The starting design was an antibody Fv, a pair of heavy and light variable domains, set against a rhodanese-related sulfurtransferase from Pedobacter, or possibly one domain of that protein.

Target sequence: MEILKWLTDWYKSNCDGDWEHSYGIKINTLDNPGWFVGIDLVDTKKDGKIINIKVDNTDDDWYSIKSEGSVFEGYGDSSKLPLLISKFKEFVESSNVQVLK

Starting design: VH: DVQLQESGPSLVKPSQTLSLTCSVTGDVDSVNLVSWIRKFPGNRLEYMGFVVLSGGKYYNPSLKSRISITRDTSKNQYYLDLNSVTTEDTATYYCANDNFDYWGQGTLVTVSA VL: DIVLTQSPATLSVTPGNSVSLSCRASQSVGMHLHWYQQKSHESPRLLIKYANQLQSGIPSRFSGSGSGTDFTLSINSVETEDFGMYFCQQSDEEPLTFGGGTKLEIK

Modelled complex:
């Protein structure tokens, strides 16, 4: 619940009457199963910021995070939705650190 | 820079399984996801699905249970299997990276008896 | 599925003139619309991402505009290497879909 409130507050802080009509947050399921989290970064404080993390332990324990500047994309197994949102929080709260793996 | 290259048979008989490989070289660590796209005669493009290197998969509902997309992370290879093909599956098949800024050169697969 | 309708199907232009290519979506895709060029016997080449962001290495005579349902690719002062097919593609909703293409040919 705490991480969802954080995400809600982040979304709200980026709503300026324009951004929310062209951009936003998407959360979808995957076919294996799993989760996708897509969060637009354009005109946010993280516009243009890079991250690339890949974790593949088992078929039931995996996730990845990528941004090349315009969108934060998280993928994870069926248990990873809270982790993907937490990784977005870490990404937003990091000060100008580029993580490439 | 990233290089992608499709390989596999150029001729497949109806009812067989079409199997293709996408080999990724160069800056392989920058690739998190590989998509398969095909171009039919007449210039219609169809997105087929993706596999995320870490394990996630998505398949276009139009291909339903006929498609399987897998990967071998140790070889930087990504695989497309399309079951029970017909002549309507004749197309040029491409693989592409996360943002579609790198594409393979494409491989034409003809389905005929 | 989101249908992308490109017009015109064929556009004839004399090199040096400017053109605009249209892409219309069956529902809003926000800014999640991308443009590709494909020349004969080549793979698609990303030109514009997120409606208006010019891809690295693409000449500045290419530009994109629009949001929601109506999008335009503009080519200022067409050069001979610009002839070929142009496709739009949306990434707002799965499955990802492409437009039917516009063929740009010499007049």
């Amino acid at each position: 619940m705490e991480i969802l409130k954080w995400l809600t507050d982040w979304y709200k802080s980026n709503c300026d009457g324009d951004w929310e009509h062209s951009y936003g947050i998407k959360i979808n399921t995957l076919d294996n199963p799993g989760w996708f989290v897509g969060i637009d970064l354009v005109d946010t404080k993280k516009d243009g910021k890079i991250i690339n993390i890949k974790v593949d332990n088992t078929d039931d324990d995996w996730y990845s995070i990528k941004s090349e500047g315009s969108v934060f994309e998280g993928y994870g197994d069926s248990s990873k939705l809270p982790l993907l949102i937490s990784k977005f929080k870490e990404f937003v709260e990091s000060s100008n650190v580029q993580v490439l793996k | 820079d990233v290089q992608l290259q499709e390989s596999g048979p150029s001729l497949v008989k109806p009812s067989q399984t079409l199997s293709l490989t996408c080999s990724v070289t160069g800056d392989v660590d920058s690739v998190n996801l590989v998509s398969w796209i095909r171009k039919f005669p007449g210039n219609r493009l169809e997105y087929m699905g993706f596999v995320v290197l870490s394990g996630g998969k998505y398949y276009n509902p139009s291909l339903k249970s006929r498609i399987s997309i897998t990967r071998d992370t140790s070889k930087n290879q990504y695989y497309l299997d399309l079951n029970s093909v017909t002549t309507e599956d004749t197309a040029t098949y491409y693989c592409a990276n996360d943002n579609f800024d790198y594409w393979g050169q494409g491989t034409l697969v003809t389905v005929s008896a | 599925d989101i249908v992308l309708t490109q017009s015109p199907a064929t556009l004839s232009v004399t090199p040096g003139n400017s053109v605009s290519l249209s892409c219309r979506a069956s529902q809003s895709v926000g800014m999640h619309l991308h443009w590709y060029q494909q020349k004969s016997h080549e793979s698609p080449r990303l030109l514009i991402k997120y409606a208006n962001q010019l891809q690295s290495g693409i000449p500045s005579r290419f530009s994109g505009s629009g949001s929601g349902t109506d999008f335009t690719l503009s080519i200022n002062s067409v050069e001979t290497e610009d002839f070929g097919m142009y496709f739009c593609q949306q990434s707002d909703e799965e499955p990802l879909t492409f437009g039917g293409g516009t063929k740009l040919e010499i007049k």

All structures and outcomes here were computed, and none was verified by experiment. Antibody residues carry H: or L: for the heavy or light chain, target residues have no prefix, and numbering runs sequentially along each chain.

The heavy chain lay across the target's strands. CDR-H1 met Lys54 and Lys66, while CDR-H2 rested against Leu30, Trp62 and Tyr75 and hydrogen-bonded to the loop residues Asp31 and Asn32. From CDR-H3, H:Asp98 formed a salt bridge with Lys66. The light chain reached Ser22, Tyr23 and Asp40 through CDR-L1, Ser70 and Val71 through CDR-L2, and Lys26 through CDR-L3. Each step edited the best design so far, called the reference, and was judged against it.

The first step, H:p.Asp101Glu, was strongly disfavored by the calculation. This CDR-H3 aspartate sat near the target's Glu68, which shares its negative charge. Glutamate kept that charge on a longer arm and may have sharpened the repulsion, although the variant could not be placed reliably enough to tell.

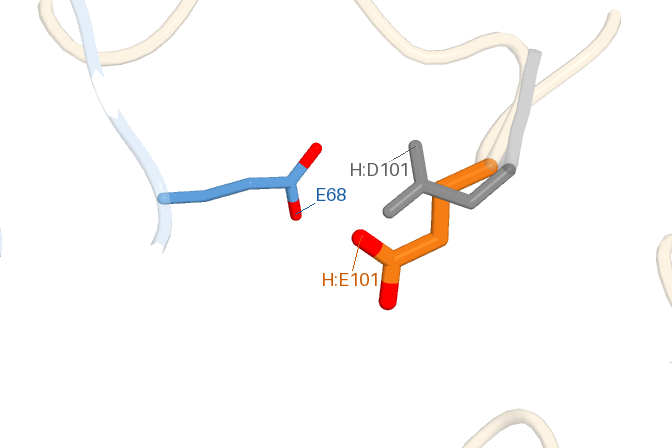
H:p.Asp101Glu near Glu68, overlaid on the reference pose, with the old side chain gray, the new one orange and the target blue. These views use one predicted model apiece and draw its polar contacts as dashes; a bond that most other predictions lack is treated as absent in the text.

With H:p.Gly56Ile, predicted affinity fell steeply. The CDR-H2 glycine had only grazed Leu30, Asn32 and Trp62, and the isoleucine variant found no dependable binding mode. Glycine fits tight spaces and adopts backbone angles that other residues resist, so a branched side chain may have crowded the target or distorted the loop.

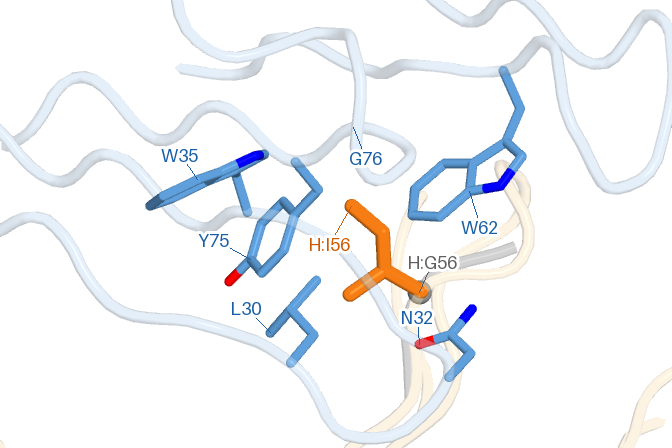
H:p.Gly56Ile overlaid on the reference pose, among Leu30, Asn32, Trp62 and Tyr75.

Next came H:p.Phe50Ser, and the modelled interface deteriorated badly. The phenylalanine in CDR-H2 had pressed against Leu30 and Tyr75, a hydrophobic patch on the target's strands. A small, polar serine could hardly cover that patch, which probably explains why no convincing complex emerged.

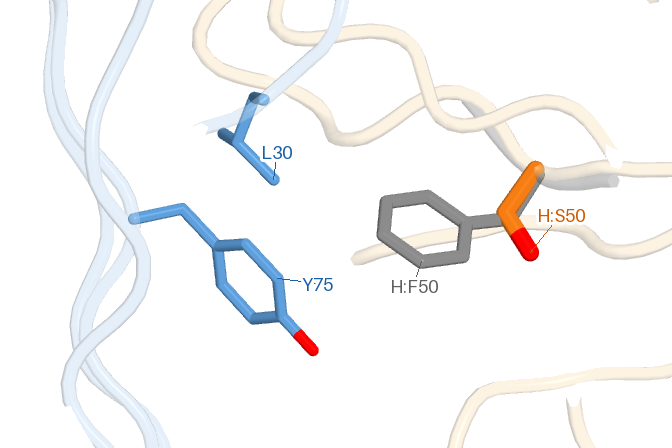
H:p.Phe50Ser overlaid on the reference pose, beside Leu30 and Tyr75.

In CDR-L1, L:p.His32Thr was predicted to be very harmful. The histidine had made a hydrogen bond to Asp40; with threonine, the whole pose became uncertain. Threonine can also donate a hydrogen bond, but it may have been too short to reach the carboxylate.

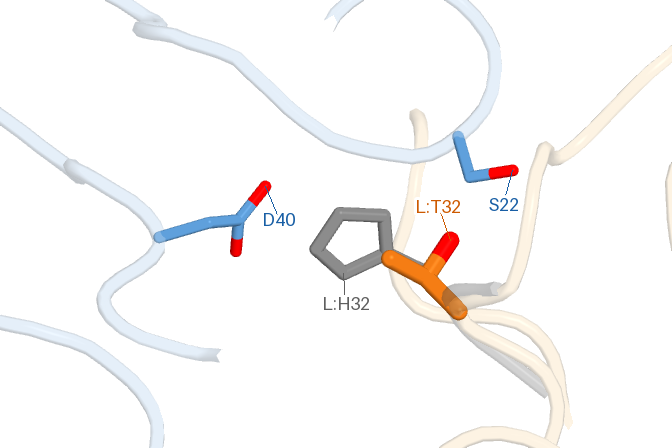
L:p.His32Thr overlaid on the reference pose, with Ser22 and Asp40.

The edit H:p.Val28Tyr underperformed in silico. This CDR-H1 valine had been only in marginal contact with Lys54, yet the tyrosine variant lacked a trustworthy pose. So faint a contact did not explain the result, and the large ring may instead have disturbed the antibody's own loop.

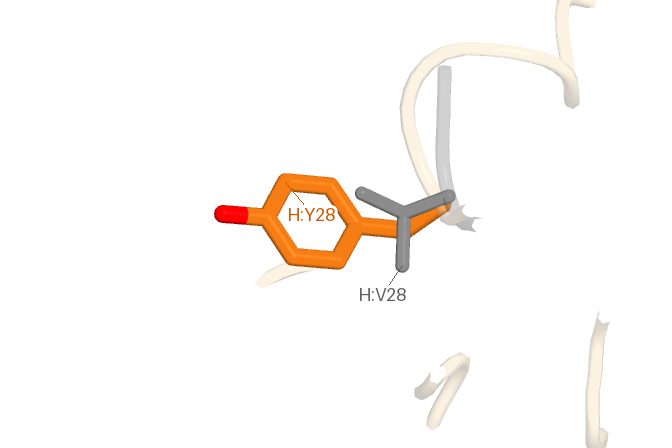
H:p.Val28Tyr overlaid on the reference pose, with no target residue near enough to be drawn.

Back in CDR-H2, H:p.Tyr58Arg lowered predicted affinity by a wide margin. The tyrosine had just brushed Asp31. Arginine might in principle have paired with that acid, but no settled complex was obtained, so a nearby opposite charge was evidently not enough.

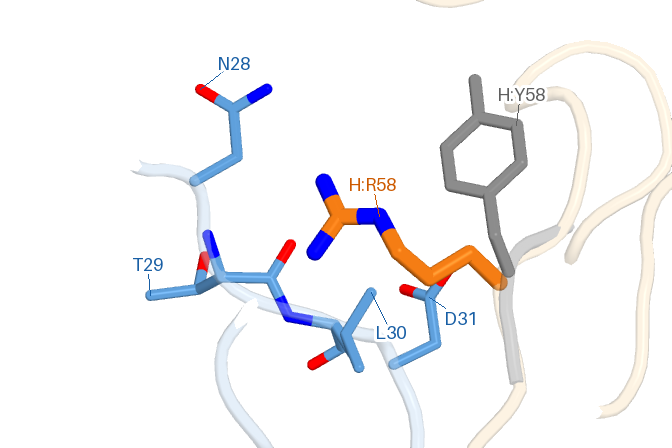
H:p.Tyr58Arg overlaid on the reference pose, near Thr29, Leu30 and Asp31.

The calculation heavily disfavored H:p.Gly56Thr. The glycine's light touch on Leu30, Asn32 and Trp62 again gave way to an unreliable pose. Threonine is smaller and more polar than isoleucine, which suggested that hydrophobicity was not the difficulty, though both residues branch close to the backbone.

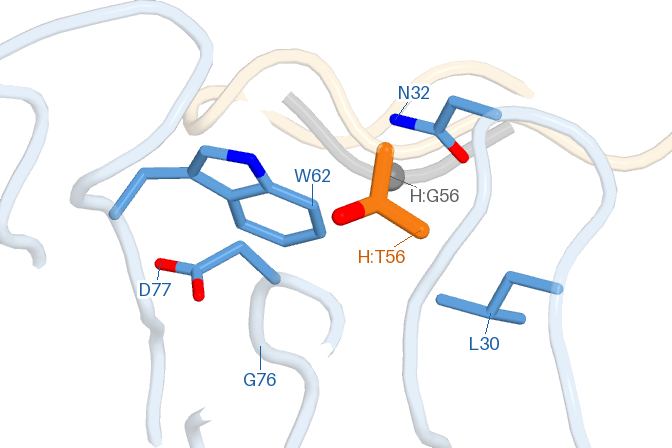
H:p.Gly56Thr overlaid on the reference pose, beside Leu30, Asn32 and Trp62.

With H:p.Tyr58Leu, the modelled interface improved. Where tyrosine had skimmed Asp31, leucine settled against the target's Leu30. A compact aliphatic side chain appeared to suit this nonpolar neighbor better than either the aromatic ring or the charged arginine. The variant became the reference.

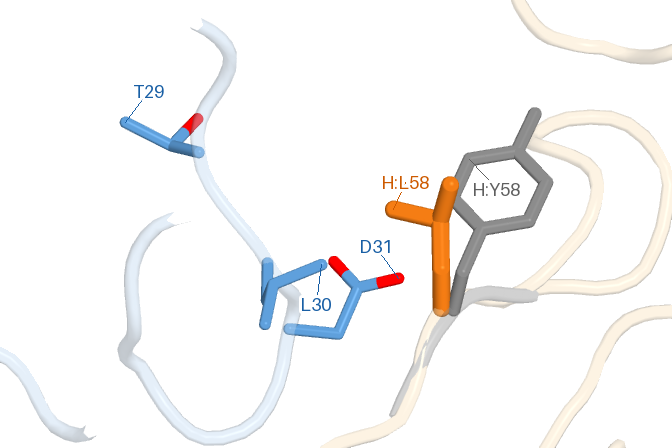
H:p.Tyr58Leu with Thr29, Leu30 and Asp31.

At the same position, H:p.Leu58Asn was predicted to be harmful. Asparagine gave up the packing on Leu30 for a glancing contact with Asp31, and H:Ser54 also lost its packing on Trp62. Since asparagine is roughly leucine's size, the comparison pointed to nonpolar character as the useful property. Leucine stayed.

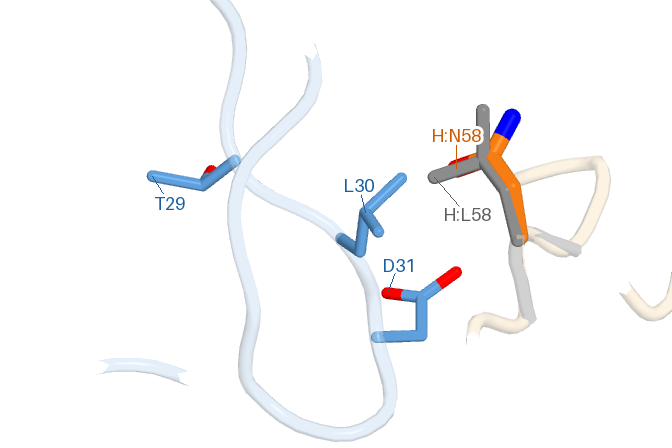
H:p.Leu58Asn with Thr29, Leu30 and Asp31.

In CDR-H1, H:p.Asn32Phe outperformed the reference in silico. The asparagine had leaned on Lys66, whereas phenylalanine spread over Ser64, Ile65, Lys66 and Tyr75. Covering this strand surface with a broad ring seemingly outweighed several costs: H:Ser30 lost its backbone hydrogen bond to Lys66, H:Ser54 no longer packed on Trp62, and H:Asp98 came near the like-charged Glu68. The edit was carried forward.

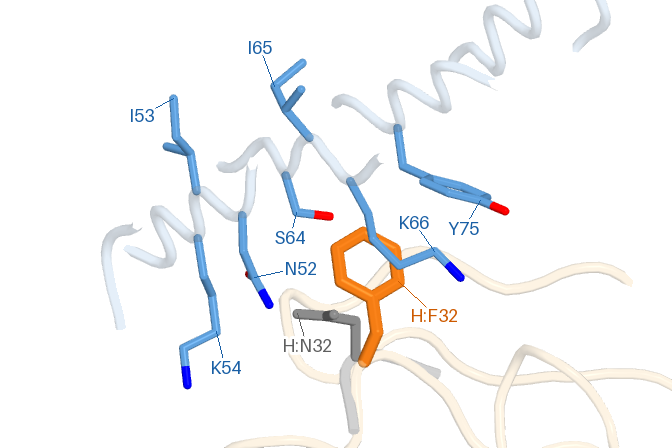
H:p.Asn32Phe among Lys54, Ser64, Ile65, Lys66 and Tyr75.

The edit H:p.Lys57Arg was predicted to be harmless, though no real help. Both CDR-H2 residues made backbone hydrogen bonds with Asp31 and Asn32 and lay against Asn32; only lysine also packed on Asp31. Bonds made through the backbone can survive a conservative change of side chain, which probably accounted for the tie. The reference kept its lysine.

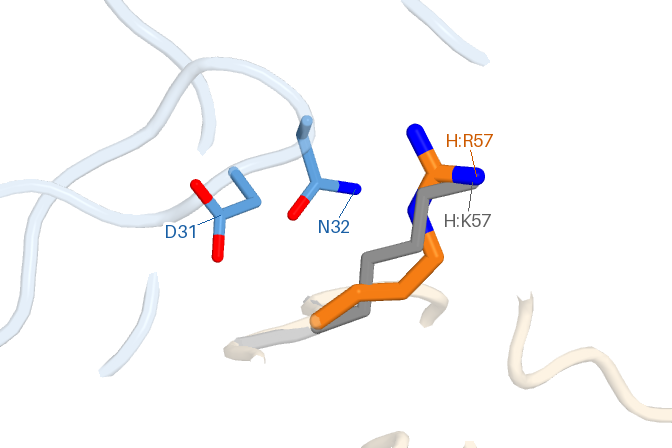
H:p.Lys57Arg beside Asp31 and Asn32.

Predicted affinity dropped sharply with H:p.Leu58Tyr, which restored the original residue in a design now carrying H:Phe32. The packing on Leu30 disappeared, leaving tyrosine at the fringe of Asp31 as before. The preference for leucine thus held in both backgrounds.

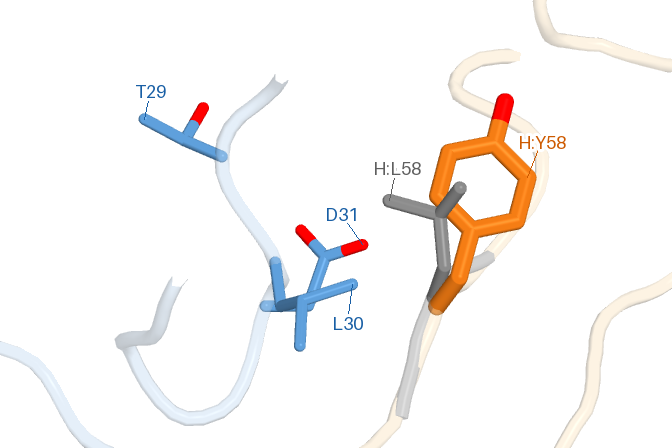
H:p.Leu58Tyr with Thr29, Leu30 and Asp31.

The variant carrying H:p.Gly56Ser underperformed severely in silico. Even this small, unbranched residue left the pose in doubt, where glycine had sat lightly by Leu30, Asn32 and Trp62. Branching alone therefore could not explain the pattern at this position. More likely, the loop needed glycine's backbone freedom or had no room for any side chain.

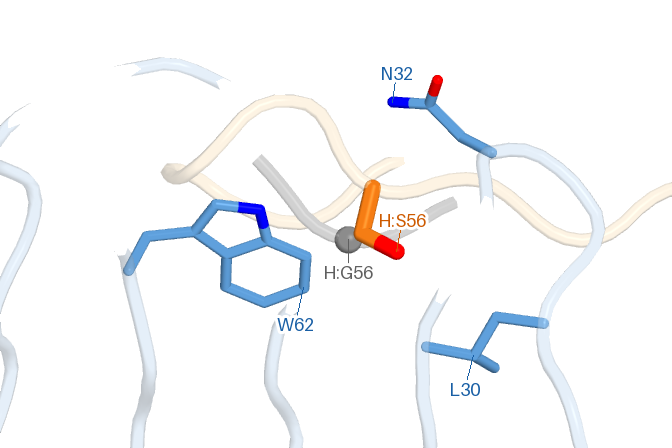
H:p.Gly56Ser near Leu30, Asn32 and Trp62.

One step combined H:p.Phe50Asn, H:p.Gly56Leu and H:p.Tyr59Gly, and the modelled interface deteriorated greatly. In the reference, H:Phe50 lay on Tyr75, H:Gly56 skirted Leu30, Asn32 and Trp62, and H:Tyr59 met Asp31 through packing and a backbone hydrogen bond. The variant had no credible pose. Earlier steps made the first two edits suspect, but the blame could not be divided.

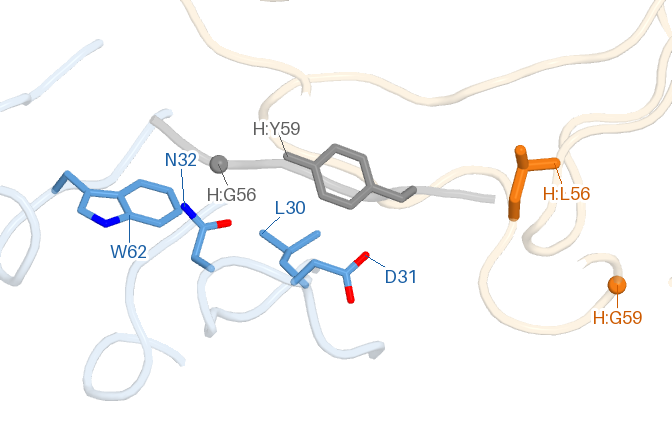
H:p.Gly56Leu and H:p.Tyr59Gly overlaid on the reference pose, with Leu30, Asp31, Asn32 and Trp62.

The calculation favored H:p.Ser54Pro. Serine had hydrogen-bonded to Ser64; proline instead nestled against Asp56 and Trp62, and the backbone of neighboring H:Leu53 now bonded to Ser64. In the framework, H:Lys64 gained contact with Asp31, while H:Arg71 lost its salt bridge to Asp56. Proline may have helped both by steadying the CDR-H2 turn and by offering a nonpolar ring to the tryptophan. This design became the reference.

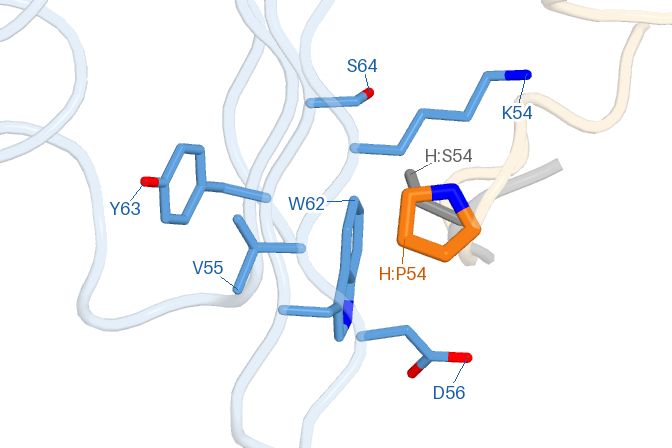
H:p.Ser54Pro with Asp56, Trp62, Tyr63 and Ser64.

Made together, H:p.Asp29Thr, L:p.Gly30Leu and L:p.Glu94Met raised predicted affinity. In CDR-H1, threonine only grazed Lys54, as aspartate had in the reference. In CDR-L3, neither glutamate nor methionine kept a steady contact with the target. The visible change was in CDR-L1, where glycine had hardly reached Ser22 but leucine rested on both Ser22 and Tyr23; L:His32 also gained packing on Asp40. That added coverage was a plausible cause, but no edit was tested alone, and the other two each removed a negative charge. All three were kept.

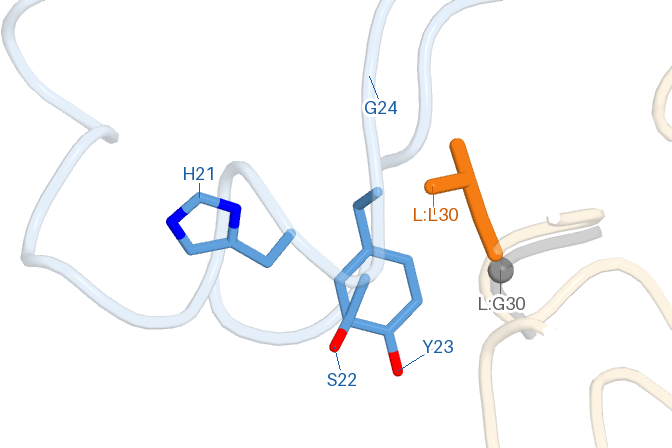
L:p.Gly30Leu beside His21, Ser22, Tyr23 and Gly24.

The edit H:p.Pro54Phe was disfavored by the calculation. Proline had been lying against Asp56, Trp62 and Tyr63, whereas phenylalanine met Lys54 and Asp56 and left the aromatic pair. H:Thr29 gained a backbone hydrogen bond to Lys54, but H:Leu53 lost its bond to Ser64. Proline's compact shape and backbone restraint seemed to matter more than hydrophobic bulk, and it was retained.

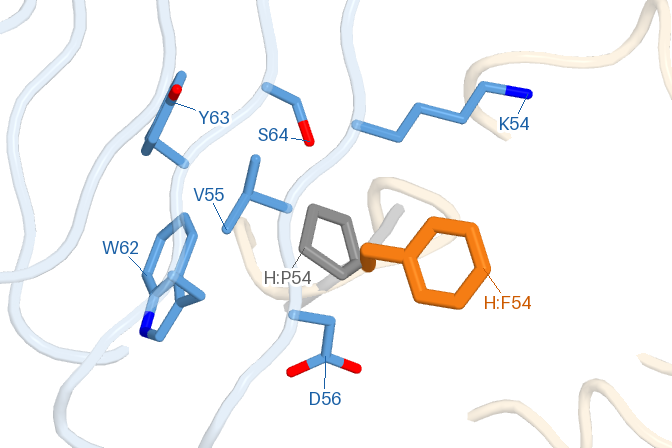
H:p.Pro54Phe with Lys54, Asp56, Trp62 and Tyr63.

The best design overall carried H:p.Asp29Thr, H:p.Asn32Phe, H:p.Ser54Pro, H:p.Tyr58Leu, L:p.Gly30Leu and L:p.Glu94Met. It far outperformed the starting design in silico, and its interface was modelled with confidence.

Final design: VH: DVQLQESGPSLVKPSQTLSLTCSVTGDVTSVFLVSWIRKFPGNRLEYMGFVVLPGGKLYNPSLKSRISITRDTSKNQYYLDLNSVTTEDTATYYCANDNFDYWGQGTLVTVSA VL: DIVLTQSPATLSVTPGNSVSLSCRASQSVLMHLHWYQQKSHESPRLLIKYANQLQSGIPSRFSGSGSGTDFTLSINSVETEDFGMYFCQQSDEMPLTFGGGTKLEIK

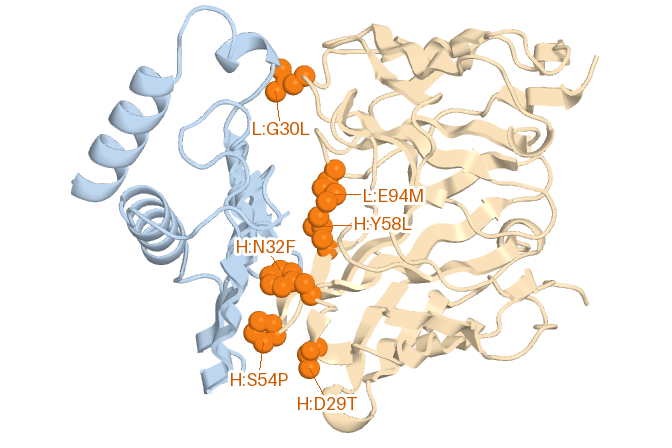
The whole final complex, with the target pale blue, the antibody pale orange and the side chains that differ from the start as orange spheres.

For this target, the predictions favored nonpolar side chains matched in shape to the exposed strands. That meant an aromatic ring at H:32 over Lys54, Ser64, Ile65, Lys66 and Tyr75, phenylalanine kept at H:50 against Tyr75, leucine at H:58 against Leu30, and proline at H:54 by Asp56, Trp62 and Tyr63. Leucine at L:30, covering Ser22 and Tyr23, fitted the same theme, though it was favored only as part of a group.

Around this packing, the preferred model kept polar partners. The CDR-H2 backbone bonded to Asp31, Asn32 and Ser64, with lysine or arginine about equally acceptable at H:57, and histidine at L:32 bonded to Asp40. Salt bridges joined H:Asp98 to Lys66, H:Lys64 to Asp31 and L:Asp92 to Lys26, although those positions were never varied.

The predictions argued against replacing H:Gly56, putting small polar residues at H:50 or L:32, using tyrosine, arginine or asparagine at H:58, placing a large aromatic ring at H:28 or H:54, and lengthening the acid at H:101 near Glu68. Above all, they favored a binder that covered the target's hydrophobic patches while leaving CDR-H2 its glycine and its backbone hydrogen bonds.